A minibinder against a STAS/SEC14 domain-containing protein

We start with a 64-residue binder of three helices, the first two lying across a STAS/SEC14 domain-containing protein from Chloroflexota. None of these binders has been made or assayed, so every structure and binding effect is a prediction.

The target sequence is: MPVRVTWYEPDQIILYKLSDPLTLSDLEAGAVEVWALAAGVSGIVDMIFDYRAVTEFPRGMLPLMRDGSFTLPTLERVALVGNEPLVEMMFATITQSTYRPDPTVHTSVEEAADFLRRMAREDSTRE

The starting design is: FNRRRFRDEIEELKENLPESQRELLKEIIEALKEFIKKNEDDPEIAEEYEEFIEILEEILEEND

Computed backbone of the complex, before any changes:
């Protein structure tokens, strides 16, 4: 499945895993899945985008993502797994446009998850 | 975010913009322009992003 949305850490971290062939329809279905997962959670949710398996990005991806998954009010941090400068700029543009923290970049899903867990723990102790 | 965060990425794109990524760059530019318009009451937002948009548009034109 070109877009797979699952809990990486139940009720805390969603894994959004992308692969070729990536279509807008798959991204739309992914947004529906994100909202469905978040509907069962009362707190903040973070997201990991692992796009390492994508070689081509469909036209319209940015506005679709911005107006889809990124309308979720409980979504806070975005962690990226991949090494494509324009994709990093796209997510930074989306998070800026939706008033979220800048995305972070990681070399693996486990590294991204470790970072997000640390940030969530620090938020709890600061409050 | 601002142009300082993406300085190295901008330099790579000036040297070579992959054909497959041209549409994504256009979408980034359009979204930034919409963000400026949405925040037209804050001139610092416009000043911060207009220069960045000009740089991105030049990359598109050089690789057109």
């Amino acid at each position: 499945m070109p877009v797979r949305v699952t809990w990486y850490e139940p009720d805390q971290i969603i894994l959004y895993k992308l692969s070729d062939p990536l279509t807008l329809s798959d991204l739309e279905a992914g947004a529906v899945e994100v909202w469905a997962l978040a509907a069962g959670v009362s707190g903040i949710v973070d997201m990991i985008f692992d796009y390492r398996a994508v070689t081509e990005f469909p036209r319209g991806m940015l506005p679709l993502m911005r107006d889809g998954s990124f309308t979720l009010p409980t979504l806070e941090r975005v962690a990226l797994v991949g090494n494509e400068p324009l994709v990093e700029m796209m997510f930074a543009t989306i998070t800026q446009s939706t008033y979220r923290p800048d995305p972070t970049v990681h070399t693996s899903v486990e590294e991204a998850a470790d970072f997000l867990r640390r940030m969530a723990r620090e938020d709890s102790t600061r409050e | 975010f601002n142009r300082r965060r993406f300085r190295d990425e901008i330099e790579e794109l000036k040297e070579n913009l992959p054909e497959s990524q041209r549409e994504l760059l256009k979408e980034i530019i359009e979204a930034l322009k919409e963000f400026i318009k949405k925040n037209e009451d804050d001139p610092e937002i416009a000043e911060e992003y207009e220069e960045f948009i000009e740089i991105l548009e030049e990359i598109l034109e050089e690789n057109d």

The binder's Phe6, Leu24, Ile28, Leu32 and Phe35 cover a largely hydrophobic helical stretch of the target, from Pro85 to Ser97. Beside that stretch, the binder's Glu27 hydrogen-bonds to the target backbone at Gly60, Met61 and Leu62. Each candidate is built on the best design so far, the parent sequence, and compared with it. Edits are always to the binder.

We begin with Gln21 to Lys, and predicted affinity rises. In the second helix, the glutamine hydrogen-bonded to the target's Glu84 and rested against Leu86. Lysine keeps the Leu86 contact and turns the hydrogen bond into a salt bridge, which probably explains the gain. This candidate becomes the parent sequence.

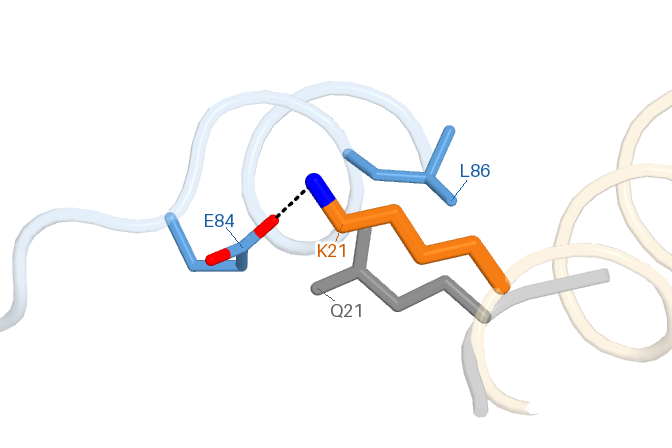
Gln21 to Lys beside the target's Glu84 and Leu86, with the old side chain in gray, the new one in orange and target residues in blue. In every panel, a dashed line is a polar contact in that particular model; the text goes by what most predictions agree on, which may be fewer bonds.

With Ala31 to Leu, predicted affinity falls sharply. The alanine, in the second helix, touched only the target's Leu62; leucine also reaches Arg66, Thr93, Ile94 and Ser97. Yet the binder's Glu27 loses its hydrogen bond to the target's Met61, suggesting crowding in these surroundings. Alanine stays.

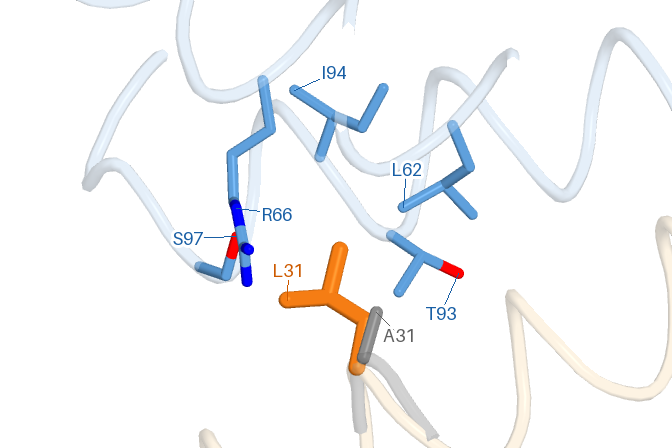
Ala31 to Leu among the target's Leu62, Arg66, Thr93, Ile94 and Ser97.

One turn along, Phe35 to Met is predicted to bind worse. The ring lay against the target's Gln96, Ser97 and Tyr99. Methionine keeps Gln96 and Ser97 but misses Tyr99, as does the binder's Asn39, which had hydrogen-bonded to it. A slender, flexible chain may fit this site less snugly, and we keep phenylalanine.

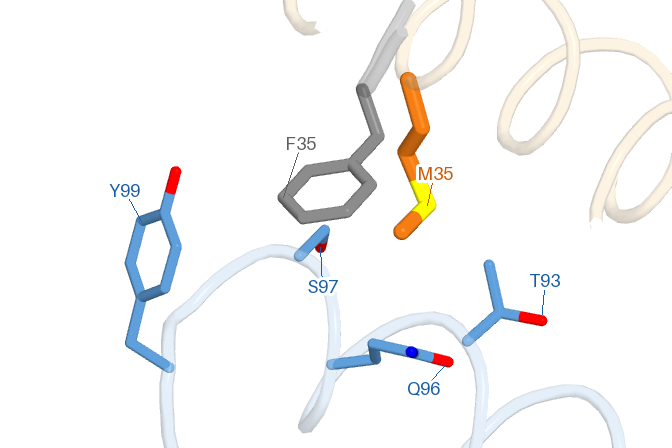
Phe35 to Met near the target's Thr93, Gln96, Ser97 and Tyr99.

Lys21 to Thr brings a large fall in predicted affinity. Threonine still touches the target's Leu86 but, short and uncharged, does not engage Glu84. Glutamine and lysine both reached that acid, so the link appears to matter. Lysine remains.

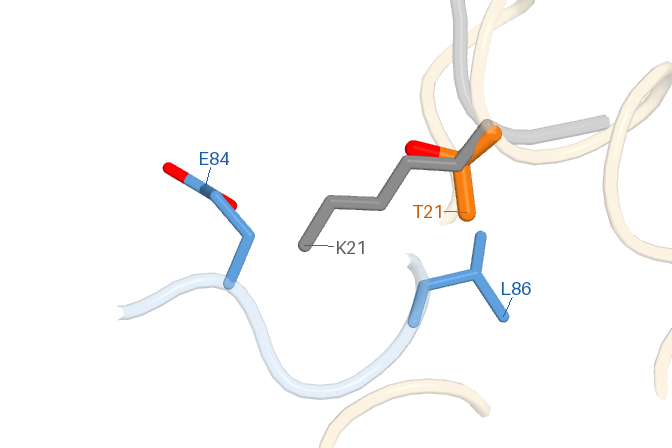
Lys21 to Thr beside the target's Glu84 and Leu86.

In the first helix, Arg5 to Ala leaves predicted affinity about level. The arginine's salt bridge to the target's Asp102 had already gone when Lys21 arrived, and here neither arginine nor alanine holds a lasting contact. The parent sequence stands.

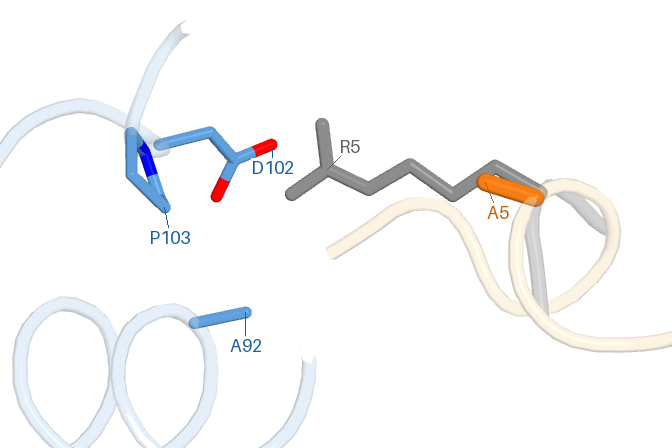
Arg5 to Ala near the target's Ala92, Asp102 and Pro103.

Now we combine Glu27 to Leu, Leu32 to Ser and Phe35 to Ser, and the candidate is predicted to bind far worse. It has no reliable bound position, so we can only consider what was removed: Glu27's hydrogen bonds to the target backbone, Leu32's contact with the target's Thr93, and Phe35's with Gln96, Ser97 and Tyr99. We cannot divide the blame, and all three edits are dropped.

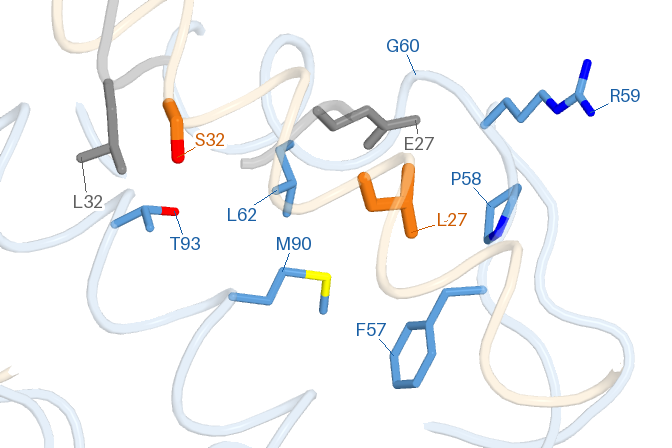
Glu27 to Leu and Leu32 to Ser, with target residues including Arg59, Gly60, Leu62, Met90 and Thr93.

Phe1 to Met, Asn2 to Asp and Glu23 to Ala come together, and predicted affinity rises. At the binder's tip, methionine retains phenylalanine's contacts with the target's Ala92 and Thr93, while the backbone hydrogen bond shifts from Asp102 to Gln96. Residue 2 only grazes the target's Asp102, before and after. In the second helix, Ala23 still touches the target's Arg59 but gives up the salt bridge. These contacts offer no clear explanation, and all three edits enter the parent sequence.

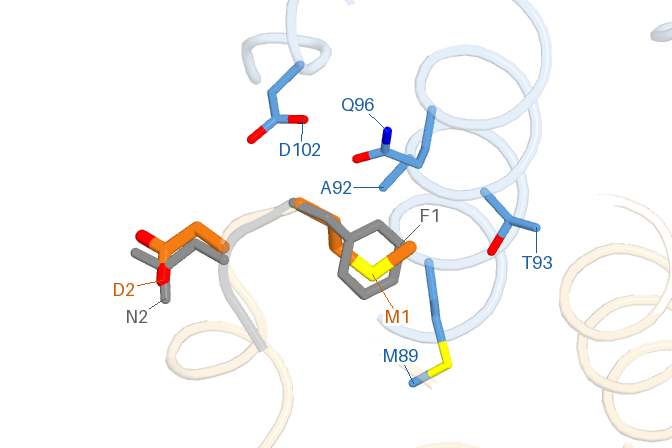
Phe1 to Met and Asn2 to Asp near the target's Met89, Ala92, Thr93, Gln96 and Asp102.

On this parent sequence, Ala31 to Leu is predicted to bind worse. Leucine again extends beyond the target's Leu62 to Arg66, Thr93, Ile94 and Ser97, while the binder's Arg5 loses a hydrogen bond to the target's Pro103 backbone. The extra bulk may disturb how the binder sits, and alanine is retained.

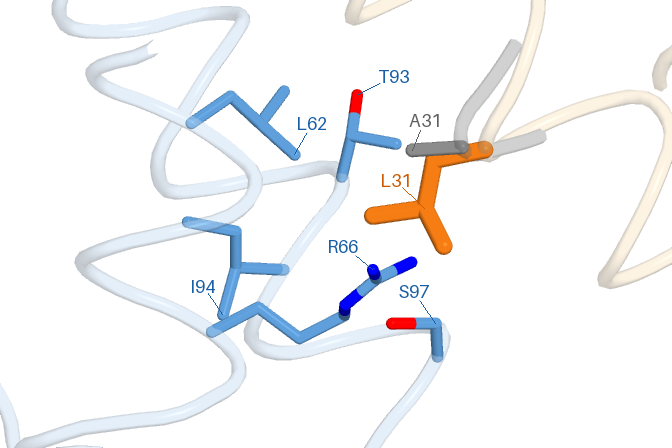
Ala31 to Leu with the target's Leu62, Arg66, Thr93, Ile94 and Ser97.

Next come Glu9 to Leu, Phe35 to Leu and Glu58 to Lys, a combination predicted to bind better. In the first helix, Glu9 touched the target's Pro85; leucine adds Glu88 and Met89, and removes a negative charge near the acidic Glu88. Leu35 keeps the target's Gln96 and Ser97 and trades Tyr99 for Thr93, so touching Tyr99 appears dispensable. Residue 58, in the third helix, stays off the target. Better hydrophobic packing is plausible, though no single edit can take the credit. All three are carried forward.

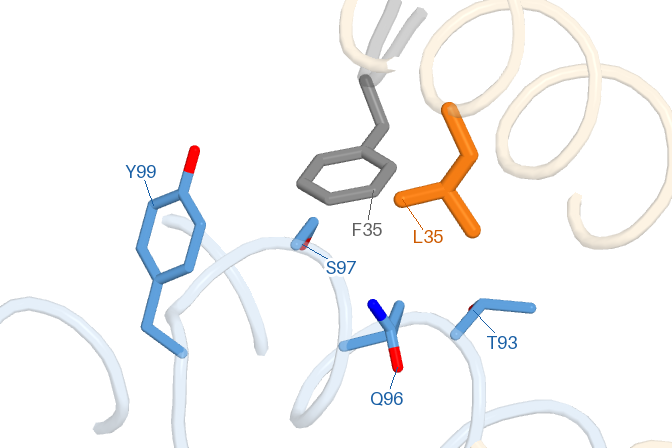
Phe35 to Leu beside the target's Thr93, Gln96, Ser97 and Tyr99.

With Arg5 to Gln, Phe6 to Leu and Leu35 to Arg, predicted affinity falls steeply. Gln5 lacks the salt bridge that Arg5 now makes with the target's Glu88. Phe6 covered the target's Met89, Ala92 and Thr93, whereas leucine merely brushes Met89. Arg35 hydrogen-bonds to the target's Gln96 backbone and touches Ser97, but leaves Thr93. Lost hydrophobic coverage is a likely contributor, and none of these edits is kept.

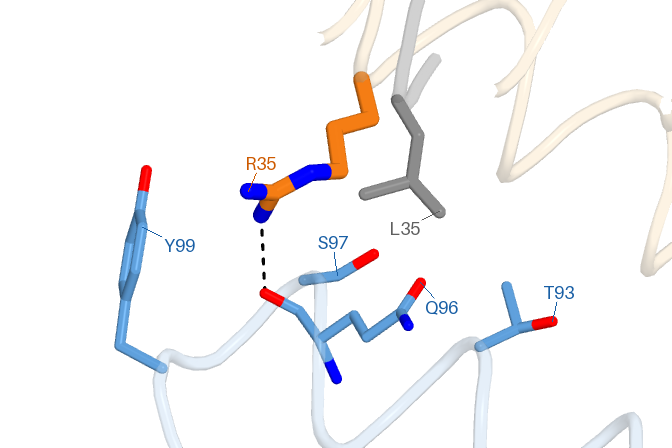
Leu35 to Arg beside the target's Thr93, Gln96, Ser97 and Tyr99.

We return to Ala31 to Leu, and predicted affinity is about unchanged. Alanine now touches the target's Leu62 and Thr93; leucine adds Arg66, Ile94 and Ser97, while the binder's Leu35 loses Thr93. Perhaps replacing the neighbouring Phe35 made room, although other residues have changed too. With no gain, the parent sequence stands.

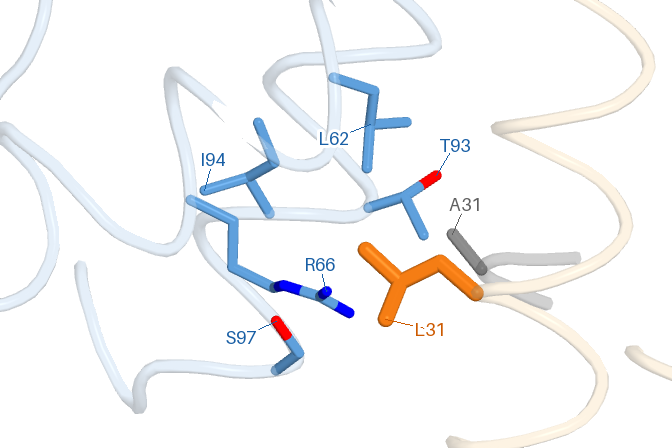
Ala31 to Leu amid the target's Leu62, Arg66, Thr93, Ile94 and Ser97.

Combining Ala31 to Leu with Glu47 to Lys and Glu51 to Arg also leaves predicted affinity much the same. Leucine makes the same added contacts, and both charge reversals lie in the third helix, with no persistent hold on the target before or after. Nothing is carried forward.

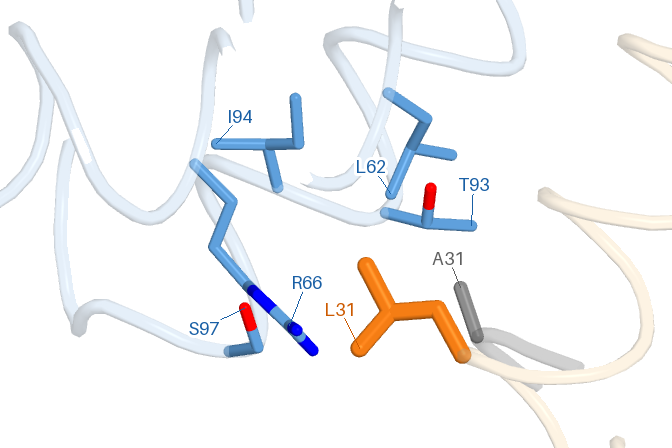
Ala31 to Leu near the target's Leu62, Arg66, Thr93, Ile94 and Ser97.

The candidate with Leu9 to Tyr, Leu13 to Ile and Glu27 to Gln is predicted to bind much worse. Tyr9 keeps the target's Pro85 but loses Glu88 and Met89. In the loop after the first helix, Ile13 gives up leucine's contacts with the target's Leu86 and Met89. Gln27 hydrogen-bonds to the target backbone at Leu62, but no longer at Gly60 or Met61. Any of these losses could matter, and we keep the parent sequence.

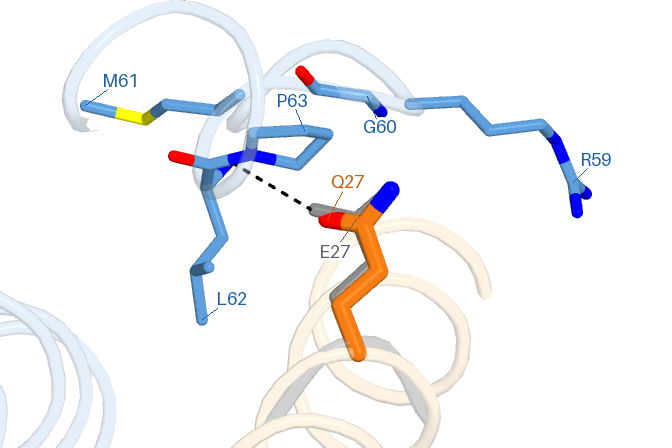
Glu27 to Gln beside the target's Arg59, Gly60, Met61, Leu62 and Pro63.

Arg22 to His, Ala31 to Leu and Asn63 to His together make little difference to predicted affinity. Positions 22 and 63, in the second and third helices, engage the target in neither form. Leu31 adds the target's Ile94 and Ser97, while the binder's Leu35 again loses Thr93, so gains and losses may cancel. These edits are set aside.

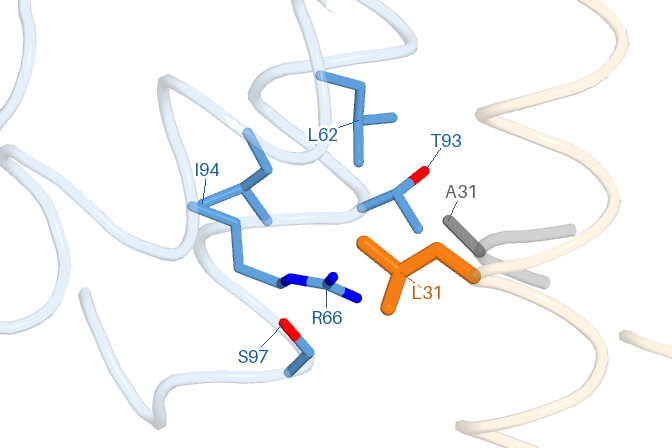
Ala31 to Leu alongside the target's Leu62, Arg66, Thr93, Ile94 and Ser97.

For Glu27 to Leu alone, predicted affinity falls a long way, and no dependable bound arrangement emerges. The glutamate met the target backbone at Gly60, Met61 and Leu62, where a loop enters a helix. Exposed backbone NH groups at such sites suit a carboxylate, and leucine's side chain cannot hydrogen-bond to them. This fits the glutamine candidate too, and suggests that Glu27 anchors the binder. It stays.

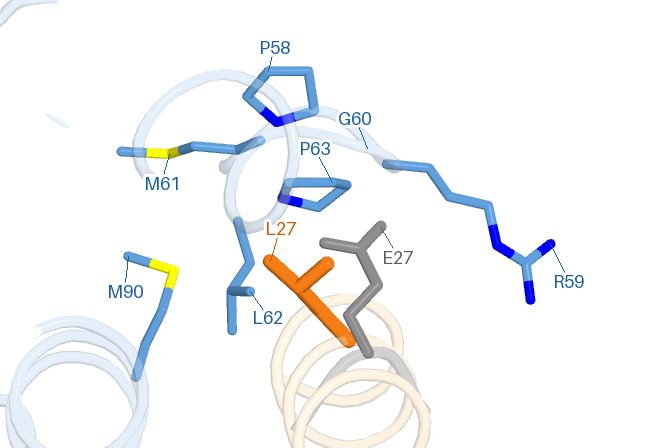
Glu27 to Leu near target residues including Gly60, Met61, Leu62 and Met90.

Glu48 to Thr has no appreciable effect on predicted affinity. Neither side chain makes a lasting target contact from this third-helix position, and the glutamate is retained.

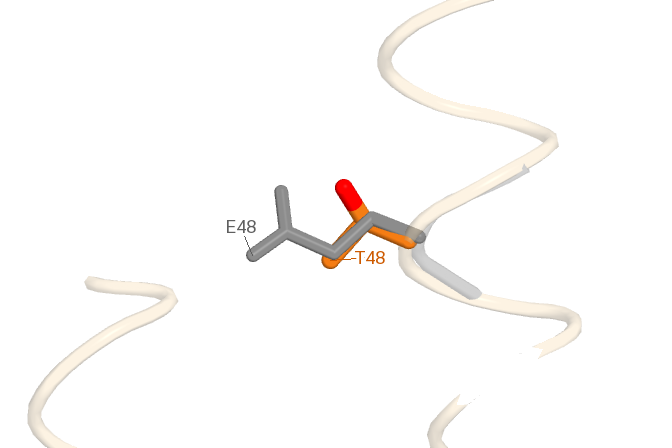
Glu48 to Thr, with no target residue close enough to be drawn.

When Phe6 to Leu, Leu9 to Met and Lys38 to Phe are combined, the candidate is predicted to bind far worse. Leu6 holds the target's Met89 but loses Ala92 and Thr93. Met9 preserves leucine's contacts with the target's Pro85, Glu88 and Met89. Late in the second helix, Lys38 hydrogen-bonded to the target's Ser97 backbone, whereas phenylalanine only skims that residue. Positions 6 and 38 are the likelier causes, though neither is isolated. The edits are discarded.

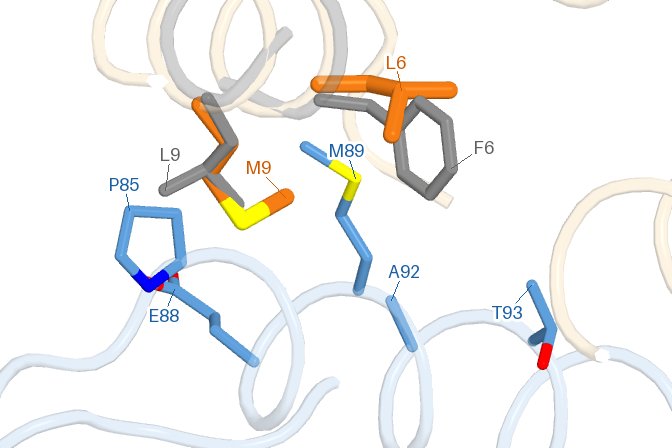
Leu9 to Met and Phe6 to Leu against the target's Pro85, Glu88, Met89, Ala92 and Thr93.

With Asp8 to Glu, predicted affinity holds about steady. This first-helix position keeps its charge and does not engage the target with either side chain, so the parent sequence is unchanged.

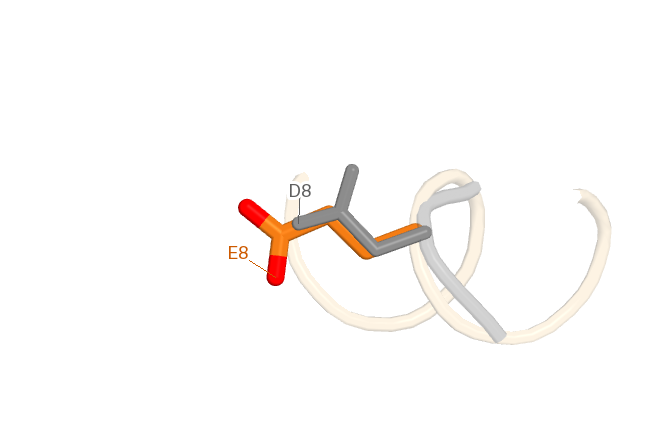
Asp8 to Glu, with no target residue near enough to be shown.

The best design overall therefore carries Met1, Asp2, Leu9, Lys21, Ala23, Leu35 and Lys58. It is predicted to bind far better than the starting design, and its interface is modelled with confidence.

Its sequence is: MDRRRFRDLIEELKENLPESKRALLKEIIEALKELIKKNEDDPEIAEEYEEFIEILEKILEEND

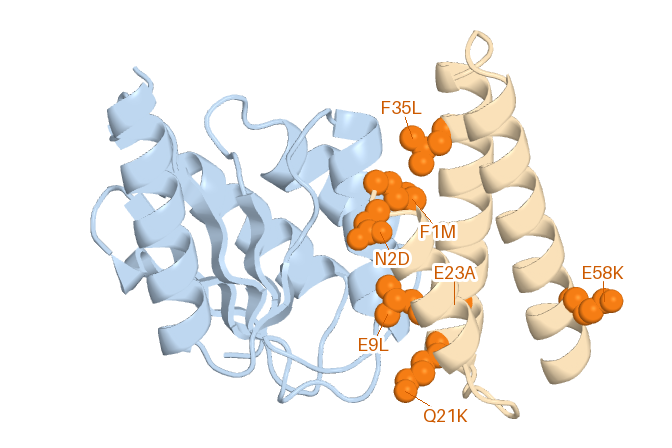
The whole final complex, with the target in pale blue, the binder in pale orange and side chains that differ from the start as orange spheres.

So what does this target want? The clearest preferences in the predictions are polar: glutamate at binder position 27, facing the target backbone from Gly60 to Leu62, and lysine at 21, pairing with the target's Glu84. A hydrophobic residue at 27 and a short, neutral one at 21 are the things to avoid.

Along the target's Pro85 to Ser97, the predictions favor hydrophobic coverage: phenylalanine at binder position 6 and leucines at 9, 13 and 35, supported by Met1, Leu24, Ile28 and Leu32, with Lys38 bonding to the target's Ser97 backbone. That evidence comes mostly from combined edits or contacts alone, so it is less certain, although methionine at 35 fares worse than phenylalanine on its own.

At position 31, alanine is enough: leucine touches more of the target, yet is harmful or neutral in the predictions depending on the parent sequence. Edits away from the interface, such as those at 8 and 48, offer little predicted benefit.